# Designing a minibinder against ester cyclase

Target, ester cyclase: MADALALHRKMFEVVIARDYDGLRALLHPDYVYMTSDGVEQKGADAAVAVPETYFAAFPDMAFEFPHEHAVSDSVSIIEFNASGTHTGPLGDIPATGKRASVHICNVIEVRDGLIYREREYFDTMPMLQQLGIA

Starting minibinder: MLEELYRDLVRLRKKLEKAPDDPRSRFLKTLAEKILKAIDSGGPLAKRVARDVNAAGTMEEAAAAAIRQVSPSPYTRRLAGIFARFIKEELE

Predicted structure:
């Protein structure tokens, strides 16, 4: 029986380690990722692209995990803080040299012992303001 | 709608060539170039951009539609609804 919070913690562990083969191994074949703007992206490539984008933009990114919620055996919520210096490209946004810190709510749903759904919520506007873009 | 947006983006790109090299100016210039290149490509992306831009009822919606077609970035898309304001601010 999979413990959703334990699987959620393992997800962050492999992401922080940049162990993307380990990350892919945690994902259900029908995995879907929902971005903070509500757009859904299917498959493990989407899951890997997210941390790759952040680490490219913020190579020094650091994580704090102030709140973890074992909602059920199949649902977990982790609230985490991510912070770093914007020294690489962030999608279309060139490096700004500025620091940013964001509080993020990450939700997973587990099916068959694997991460079946992942949804990430945070307000991107404060981040963009910290970067001097907005 | 497409012709007006295109003209504004050409003007924006030209104005930003003379601006101080700051992160916002670089971002807006890059985004303008992406949209202009997409429109100029003549392919499926150009057709989707033209379709969505011309279906918009306001320049704000038109600029947002163009961004959604040319950028997969959720950060860039977060700004889609206010991109027309950024263009207006830079051109004024």
């Amino acid at each position: 029986m999979a413990d959703a919070l334990a699987l959620h913690r393992k997800m962050f562990e492999v992401v922080i380690a940049r162990d993307y083969d380990g990350l892919r191994a945690l994902l259900h074949p029908d995995y879907v990722y929902m971005t903070s703007d509500g757009v859904e992206q299917k498959g493990a490539d989407a899951a890997v692209a997210v941390p790759e984008t952040y680490f490219a933009a913020f190579p020094d990114m650091a994580f704090e995990f102030p709140h973890e919620h074992a909602v059920s055996d199949s649902v977990s919520i982790i609230e985490f803080n991510a912070s770093g210096t914007h020294t690489g490209p962030l999608g279309d946004i060139p490096a700004t040299g500025k620091r940013a810190s964001v509080h993020i709510c990450n939700v997973i749903e587990v099916r068959d012992g694997l991460i079946y759904r992942e949804r990430e919520y945070f307000d991107t506007m404060p981040m963009l303001q910290q970067l001097g873009i907005a | 709608m497409l012709e007006e947006l295109y003209r504004d983006l050409v003007r924006l790109r030209k104005k930003l060539e003379k601006a101080p090299d700051d992160p916002r100016s670089r971002f807006l210039k890059t985004l303008a170039e992406k949209i202009l290149k997409a429109i100029d490509s003549g392919g499926p992306l150009a057709k989707r951009v033209a379709r969505d831009v011309n279906a918009a009822g306001t320049m704000e919606e038109a600029a947002a539609a163009a961004i959604r077609q040319v950028s997969p970035s959720p950060y860039t898309r977060r700004l889609a609804g206010i991109f027309a304001r950024f263009i207006k601010e830079e051109l004024e």

All structures and effects on binding described here come from computed models of the complex, not from measurements.

## 1. What does Y75F do to the interface?

Binder Y75 hydrogen-bonds to target Y54 and packs against Y54, L90, T124 and M127. Removing its hydroxyl is predicted to be strongly beneficial, and Y75F is carried forward.

The binder shifts, with F75 resting on target L90, I93 and M127. Binder R24 gains a hydrogen bond to the target's I133 backbone, while binder R26 loses its bond to target A95. A purely nonpolar ring probably suits this hydrophobic patch, though the shift may also contribute.

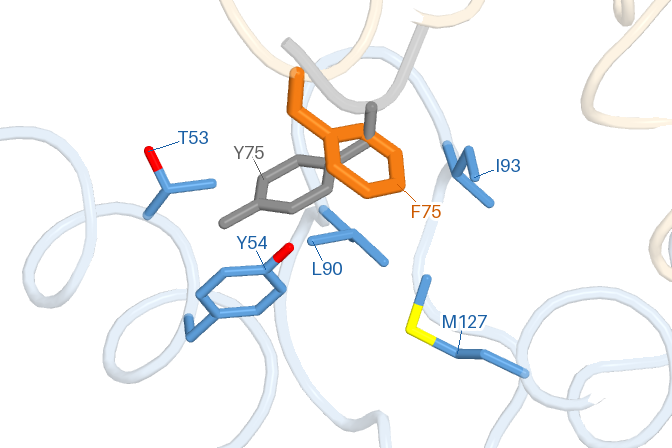
Y75F near target Y54, L90, I93 and M127, with the old binder overlaid on the new pose (old side chain gray, new one orange, target residues blue). Dashes in these pictures mark polar contacts in a single prediction; some don't hold up in repeat predictions, and the text doesn't count them.

## 2. How does the charge reversal R26E fare?

Binder R26 only grazes target A95 and T96. With glutamate there, the design scores far below the best design so far.

E26 just reaches target P94, and binder F27 and F75 lose their respective contacts with target P94 and I93. The negative charge may sit poorly beside the target loop carrying D92, unsettling the packing nearby.

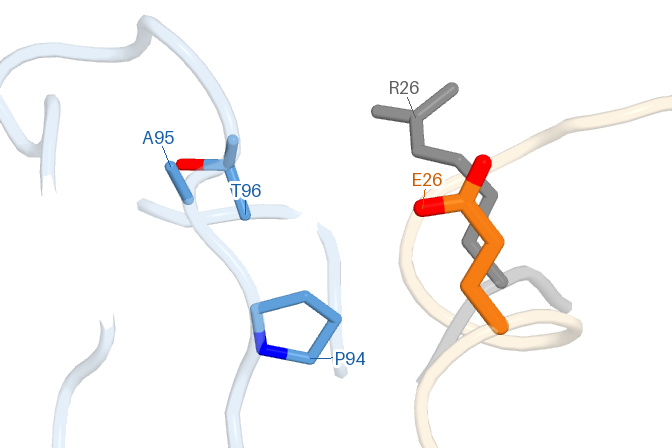
R26E beside target P94, A95 and T96.

## 3. What happens with F75R+F86L?

Binder F75 contacts target L90, I93 and M127, while binder F86 lies against target L128 and A134. Replacing both rings is predicted to be highly damaging.

R75 packs against target Y54 instead, and L86 against target I133 and A134. A charged side chain is probably a poor match for the patch F75 covered, but either replacement could contribute.

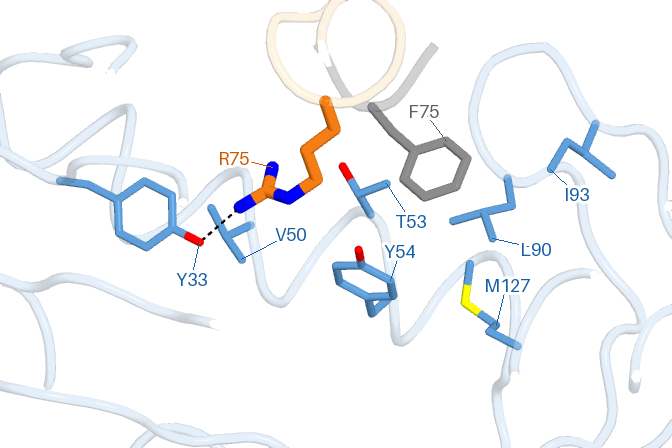
F75R among target Y54, L90, I93 and M127.

## 4. What about F75R+F86M?

Arginine again replaces the ring on target L90, I93 and M127, and methionine now replaces the one on target L128 and A134. This pair also falls far below the best design so far.

R75 hydrogen-bonds to target Y54 and touches T124, while M86 meets target I133. Binder R78 adds a salt bridge to target D37. The new polar contacts apparently cannot make up for the lost aromatic packing.

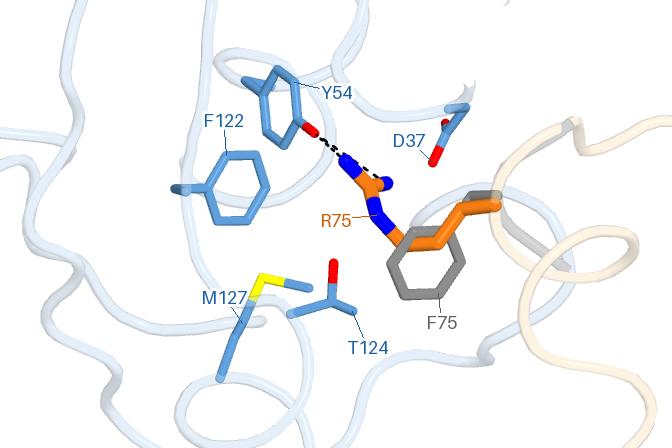
F75R near target Y54, T124 and M127, with the old binder overlaid on the new pose.

## 5. What is the effect of S71A?

S71, in a binder loop, hydrogen-bonds to target D92. Alanine here is predicted to be deleterious.

A71 still touches D92 but has no hydroxyl to offer, and binder T76 also loses its hydrogen bonds to that residue. The serine likely helps organize a polar network around the aspartate.

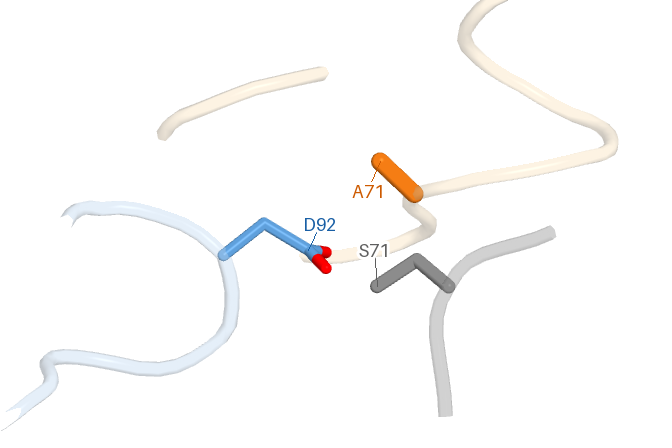
S71A next to target D92.

## 6. Does L79I make a difference?

Binder L79 rests against target T124, and isoleucine moves the side chain's branch closer to the backbone. The design scores far below the best design so far.

I79 still touches T124, and binder F83 gains contact with target I93, so the contacts do not explain the drop. A β-branched residue may fit less comfortably in this helix.

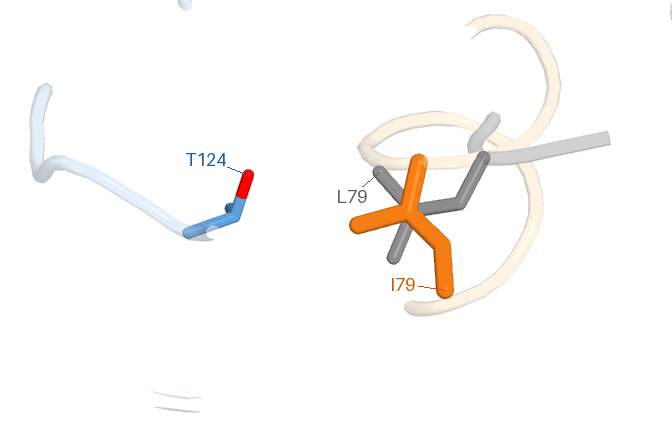
L79I beside target T124.

## 7. What follows from P23F?

Binder P23 sits against target T96. Putting phenylalanine in its place is predicted to be strongly deleterious.

F23 keeps that contact, but binder F27, F75 and R78 come away from target I133, I93 and D37, respectively. The bulky ring, or the loss of proline's rigidity, may alter how the binder settles.

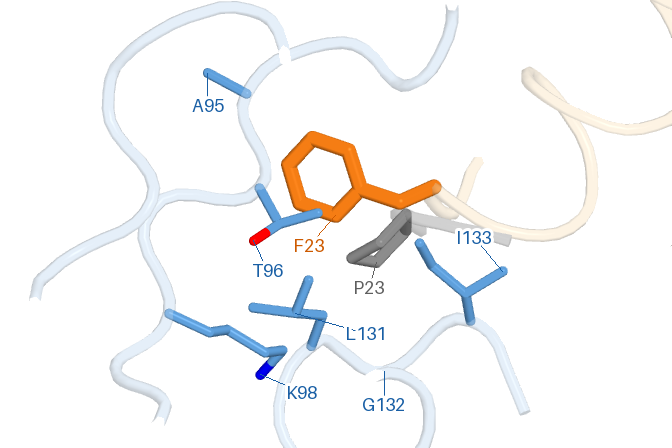
P23F near target A95, T96, K98 and I133.

## 8. How does R24I compare?

Binder R24 packs against target I133 and hydrogen-bonds to its backbone. Isoleucine leaves the design scoring far below the best design so far.

I24 retains the packing without the hydrogen bond, and binder F27 loses touch with target P94 and I133. Arginine plausibly holds this end of the target in place, which a nonpolar side chain would do less well.

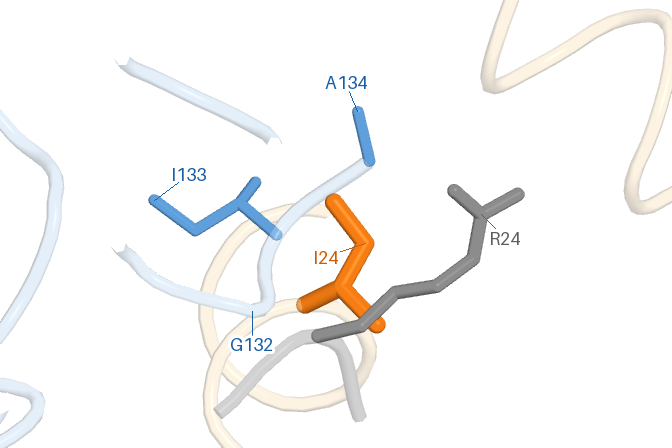
R24I alongside target G132, I133 and A134.

## 9. What does F27Y+I82G bring?

Binder F27 spans target D92, I93, P94 and I133, and binder I82 touches target M125. Together the replacements are predicted to be severely damaging.

Y27 keeps only D92 and I93, and G82 makes no consistent target contact. The added hydroxyl may displace the ring, and glycine may weaken its helix, but the two effects cannot be separated.

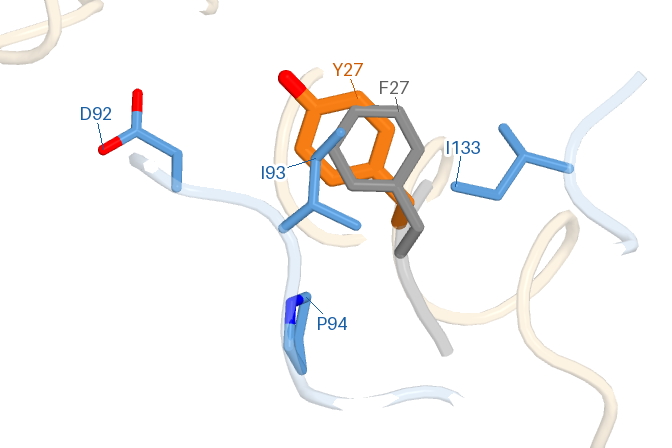
F27Y against target D92, I93, P94 and I133.

## 10. What comes of F27K+R78V?

Lysine replaces the ring lying on target D92, I93, P94 and I133, and valine replaces an arginine touching target T35 and D37. The result scores far below the best design so far.

The binder cannot be placed reliably, so its new contacts are unknown. Losing packing from two helices at once is a plausible cause.

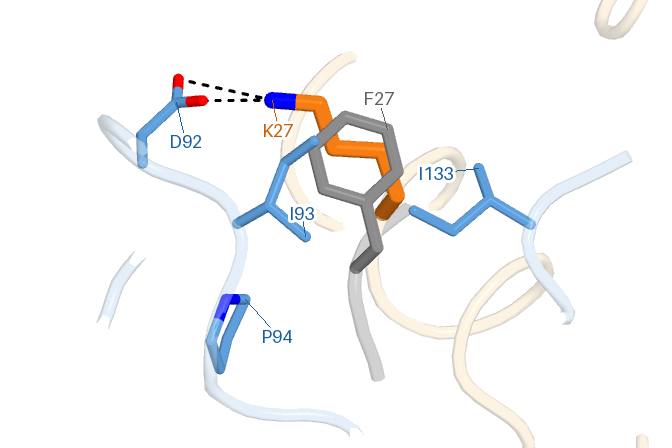
F27K with target D92, I93, P94 and I133.

## 11. How does the complex respond to F27P+L31F?

Binder F27 covers target D92, I93, P94 and I133, whereas binder L31 only brushes D92. The predicted effect is strongly deleterious.

P27 makes faint contact with target P94 and I133, and F31 still only skims D92. Binder R24 and S71 lose their hydrogen bonds to target I133 and D92. Proline may distort the helix, and the ring at 31 does not appear to stand in for the one at 27.

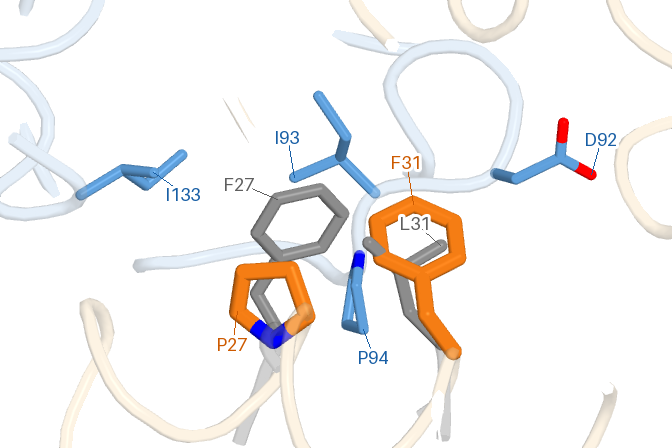
F27P+L31F near target D92, I93, P94 and I133.

## 12. Where does R24L+K34E land?

Binder R24 hydrogen-bonds to the backbone of target I133, and binder K34 forms a salt bridge with target D92. This design lands far below the best design so far.

L24 merely packs against I133, while E34 has no stable partner on the target. Both lost polar interactions probably matter, and glutamate may also repel D92.

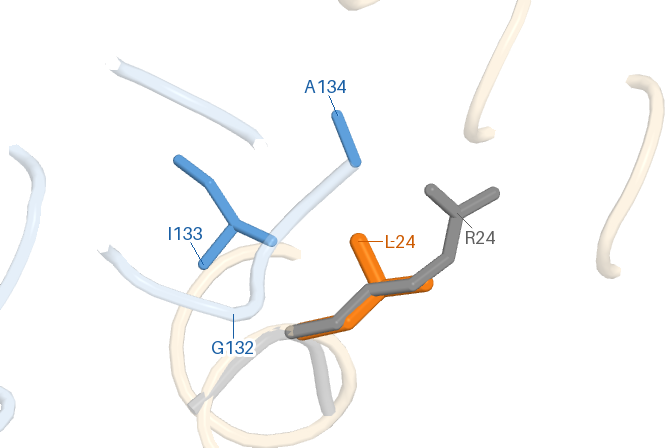
R24L beside target G132, I133 and A134.

## 13. What changes with T76H?

Binder T76 nestles against target D92, hydrogen-bonding to both its side chain and its backbone. Histidine is predicted to be very damaging.

H76 bonds to the backbones of target L90 and D92, but not to the aspartate's side chain. Binder S71 also loses its bond to D92, and binder F75 leaves target I93. The larger residue seems to disrupt an arrangement suited to small hydroxyl-bearing side chains.

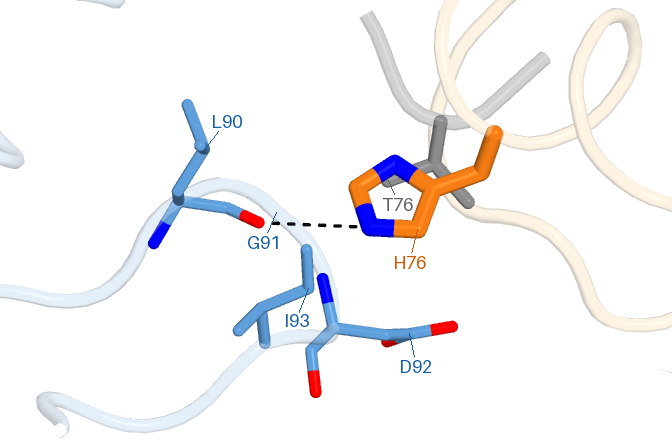
T76H at target L90, G91, D92 and I93.

## 14. How does R24Y+F75W perform?

Binder R24 bonds to the target's I133 backbone, and binder F75 sits on target L90, I93 and M127. The combination scores far below the best design so far.

W75 keeps those partners and adds target Y54 and T124, but the binder shifts and its T76 loses the hydrogen bonds to target D92. Y24 touches I133 without bonding to it. The broader packing apparently does not repay these losses, although tryptophan's own effect is not isolated.

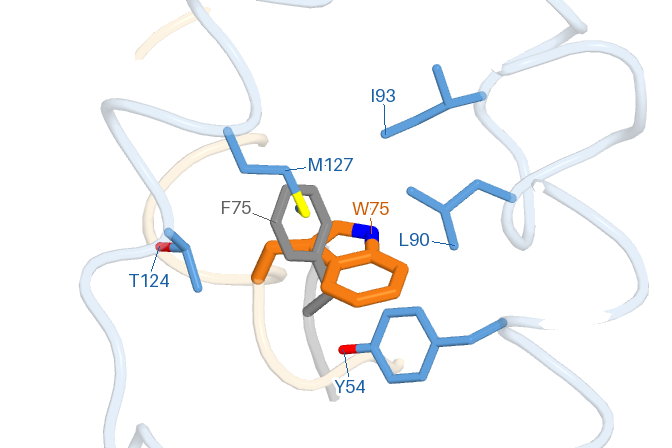
F75W among target Y54, L90, I93, T124 and M127, with the old binder overlaid on the new pose.

## 15. What does the larger ring of F86W do?

Binder F86 leans on target L128 and A134. Enlarging it is predicted to be deleterious.

W86 contacts target I133 and A134, and neither it nor binder F83 now packs against target L128. Leucine and methionine at 86 also gave up L128, suggesting that phenylalanine's shape suits that contact.

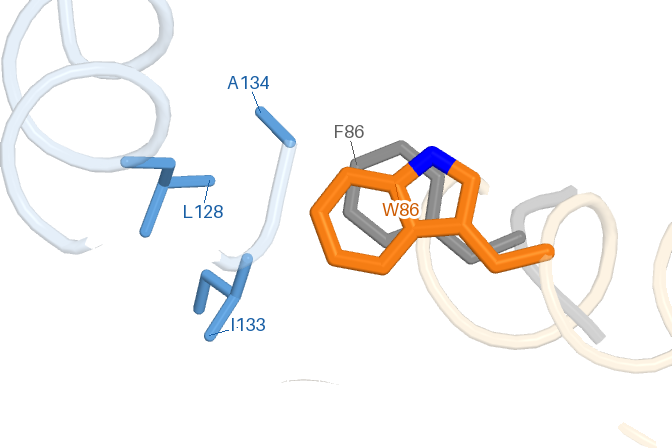
F86W near target L128, I133 and A134.

## 16. What results from N54D+L79N?

Binder N54 has no lasting contact with the target, while binder L79 touches target T124. The pair is predicted to be advantageous, and both replacements are kept.

D54 likewise makes no regular contact, and N79 only grazes T124. Target M125 now meets binder F86 instead of I82. A smaller residue at 79 may let the helix settle differently, but the contacts offer little explanation, and neither replacement can be credited alone.

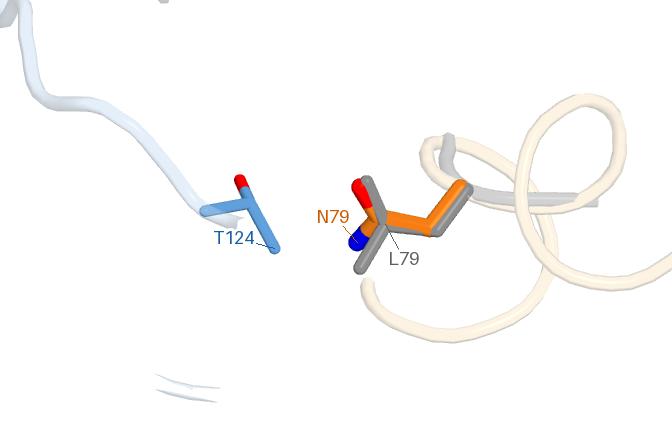
L79N beside target T124.

## What this target wants from a binder

The best design overall carries N54D+Y75F+L79N and scores far above the start, with a confidently predicted interface.

Its sequence: MLEELYRDLVRLRKKLEKAPDDPRSRFLKTLAEKILKAIDSGGPLAKRVARDVDAAGTMEEAAAAAIRQVSPSPFTRRNAGIFARFIKEELE

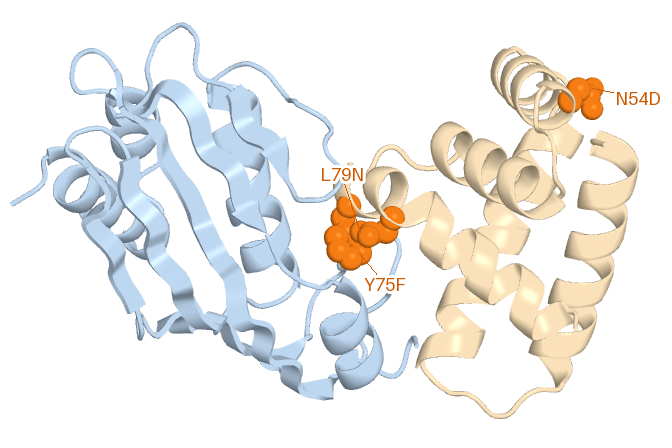
The final complex, with the target pale blue, the binder pale orange and the side chains of N54D+Y75F+L79N as orange spheres.

The predictions favor phenylalanines on the target's hydrophobic patches. In the final model, binder F75 covers target Y54, L90, I93 and M127, and binder F27 lies across target D92, I93, P94 and I133. Binder F83 and F86 share target L128, with F86 extending to M125, I133 and A134.

They also favor specific polar partners. Target D92 takes hydrogen bonds from the small hydroxyl-bearing binder residues S71 and T76, and a salt bridge from binder K34. The target's I133 backbone is served by arginine at binder position 24. Nearby, the models prefer to keep binder P23 and R26. Position 79 need not be hydrophobic, since asparagine is favored there, at least alongside D54.

The predictions argue against losing those polar interactions, adding bulk at binder positions 23, 76 or 86, or placing glutamate at 26 or isoleucine at 79. Designs with a hydroxyl or a charge at 27 or 75 also score lower, though only the hydroxyl at 75 is tested alone. Added contacts tend not to help in these models when they displace the ring packing or the hydrogen bonds around target D92.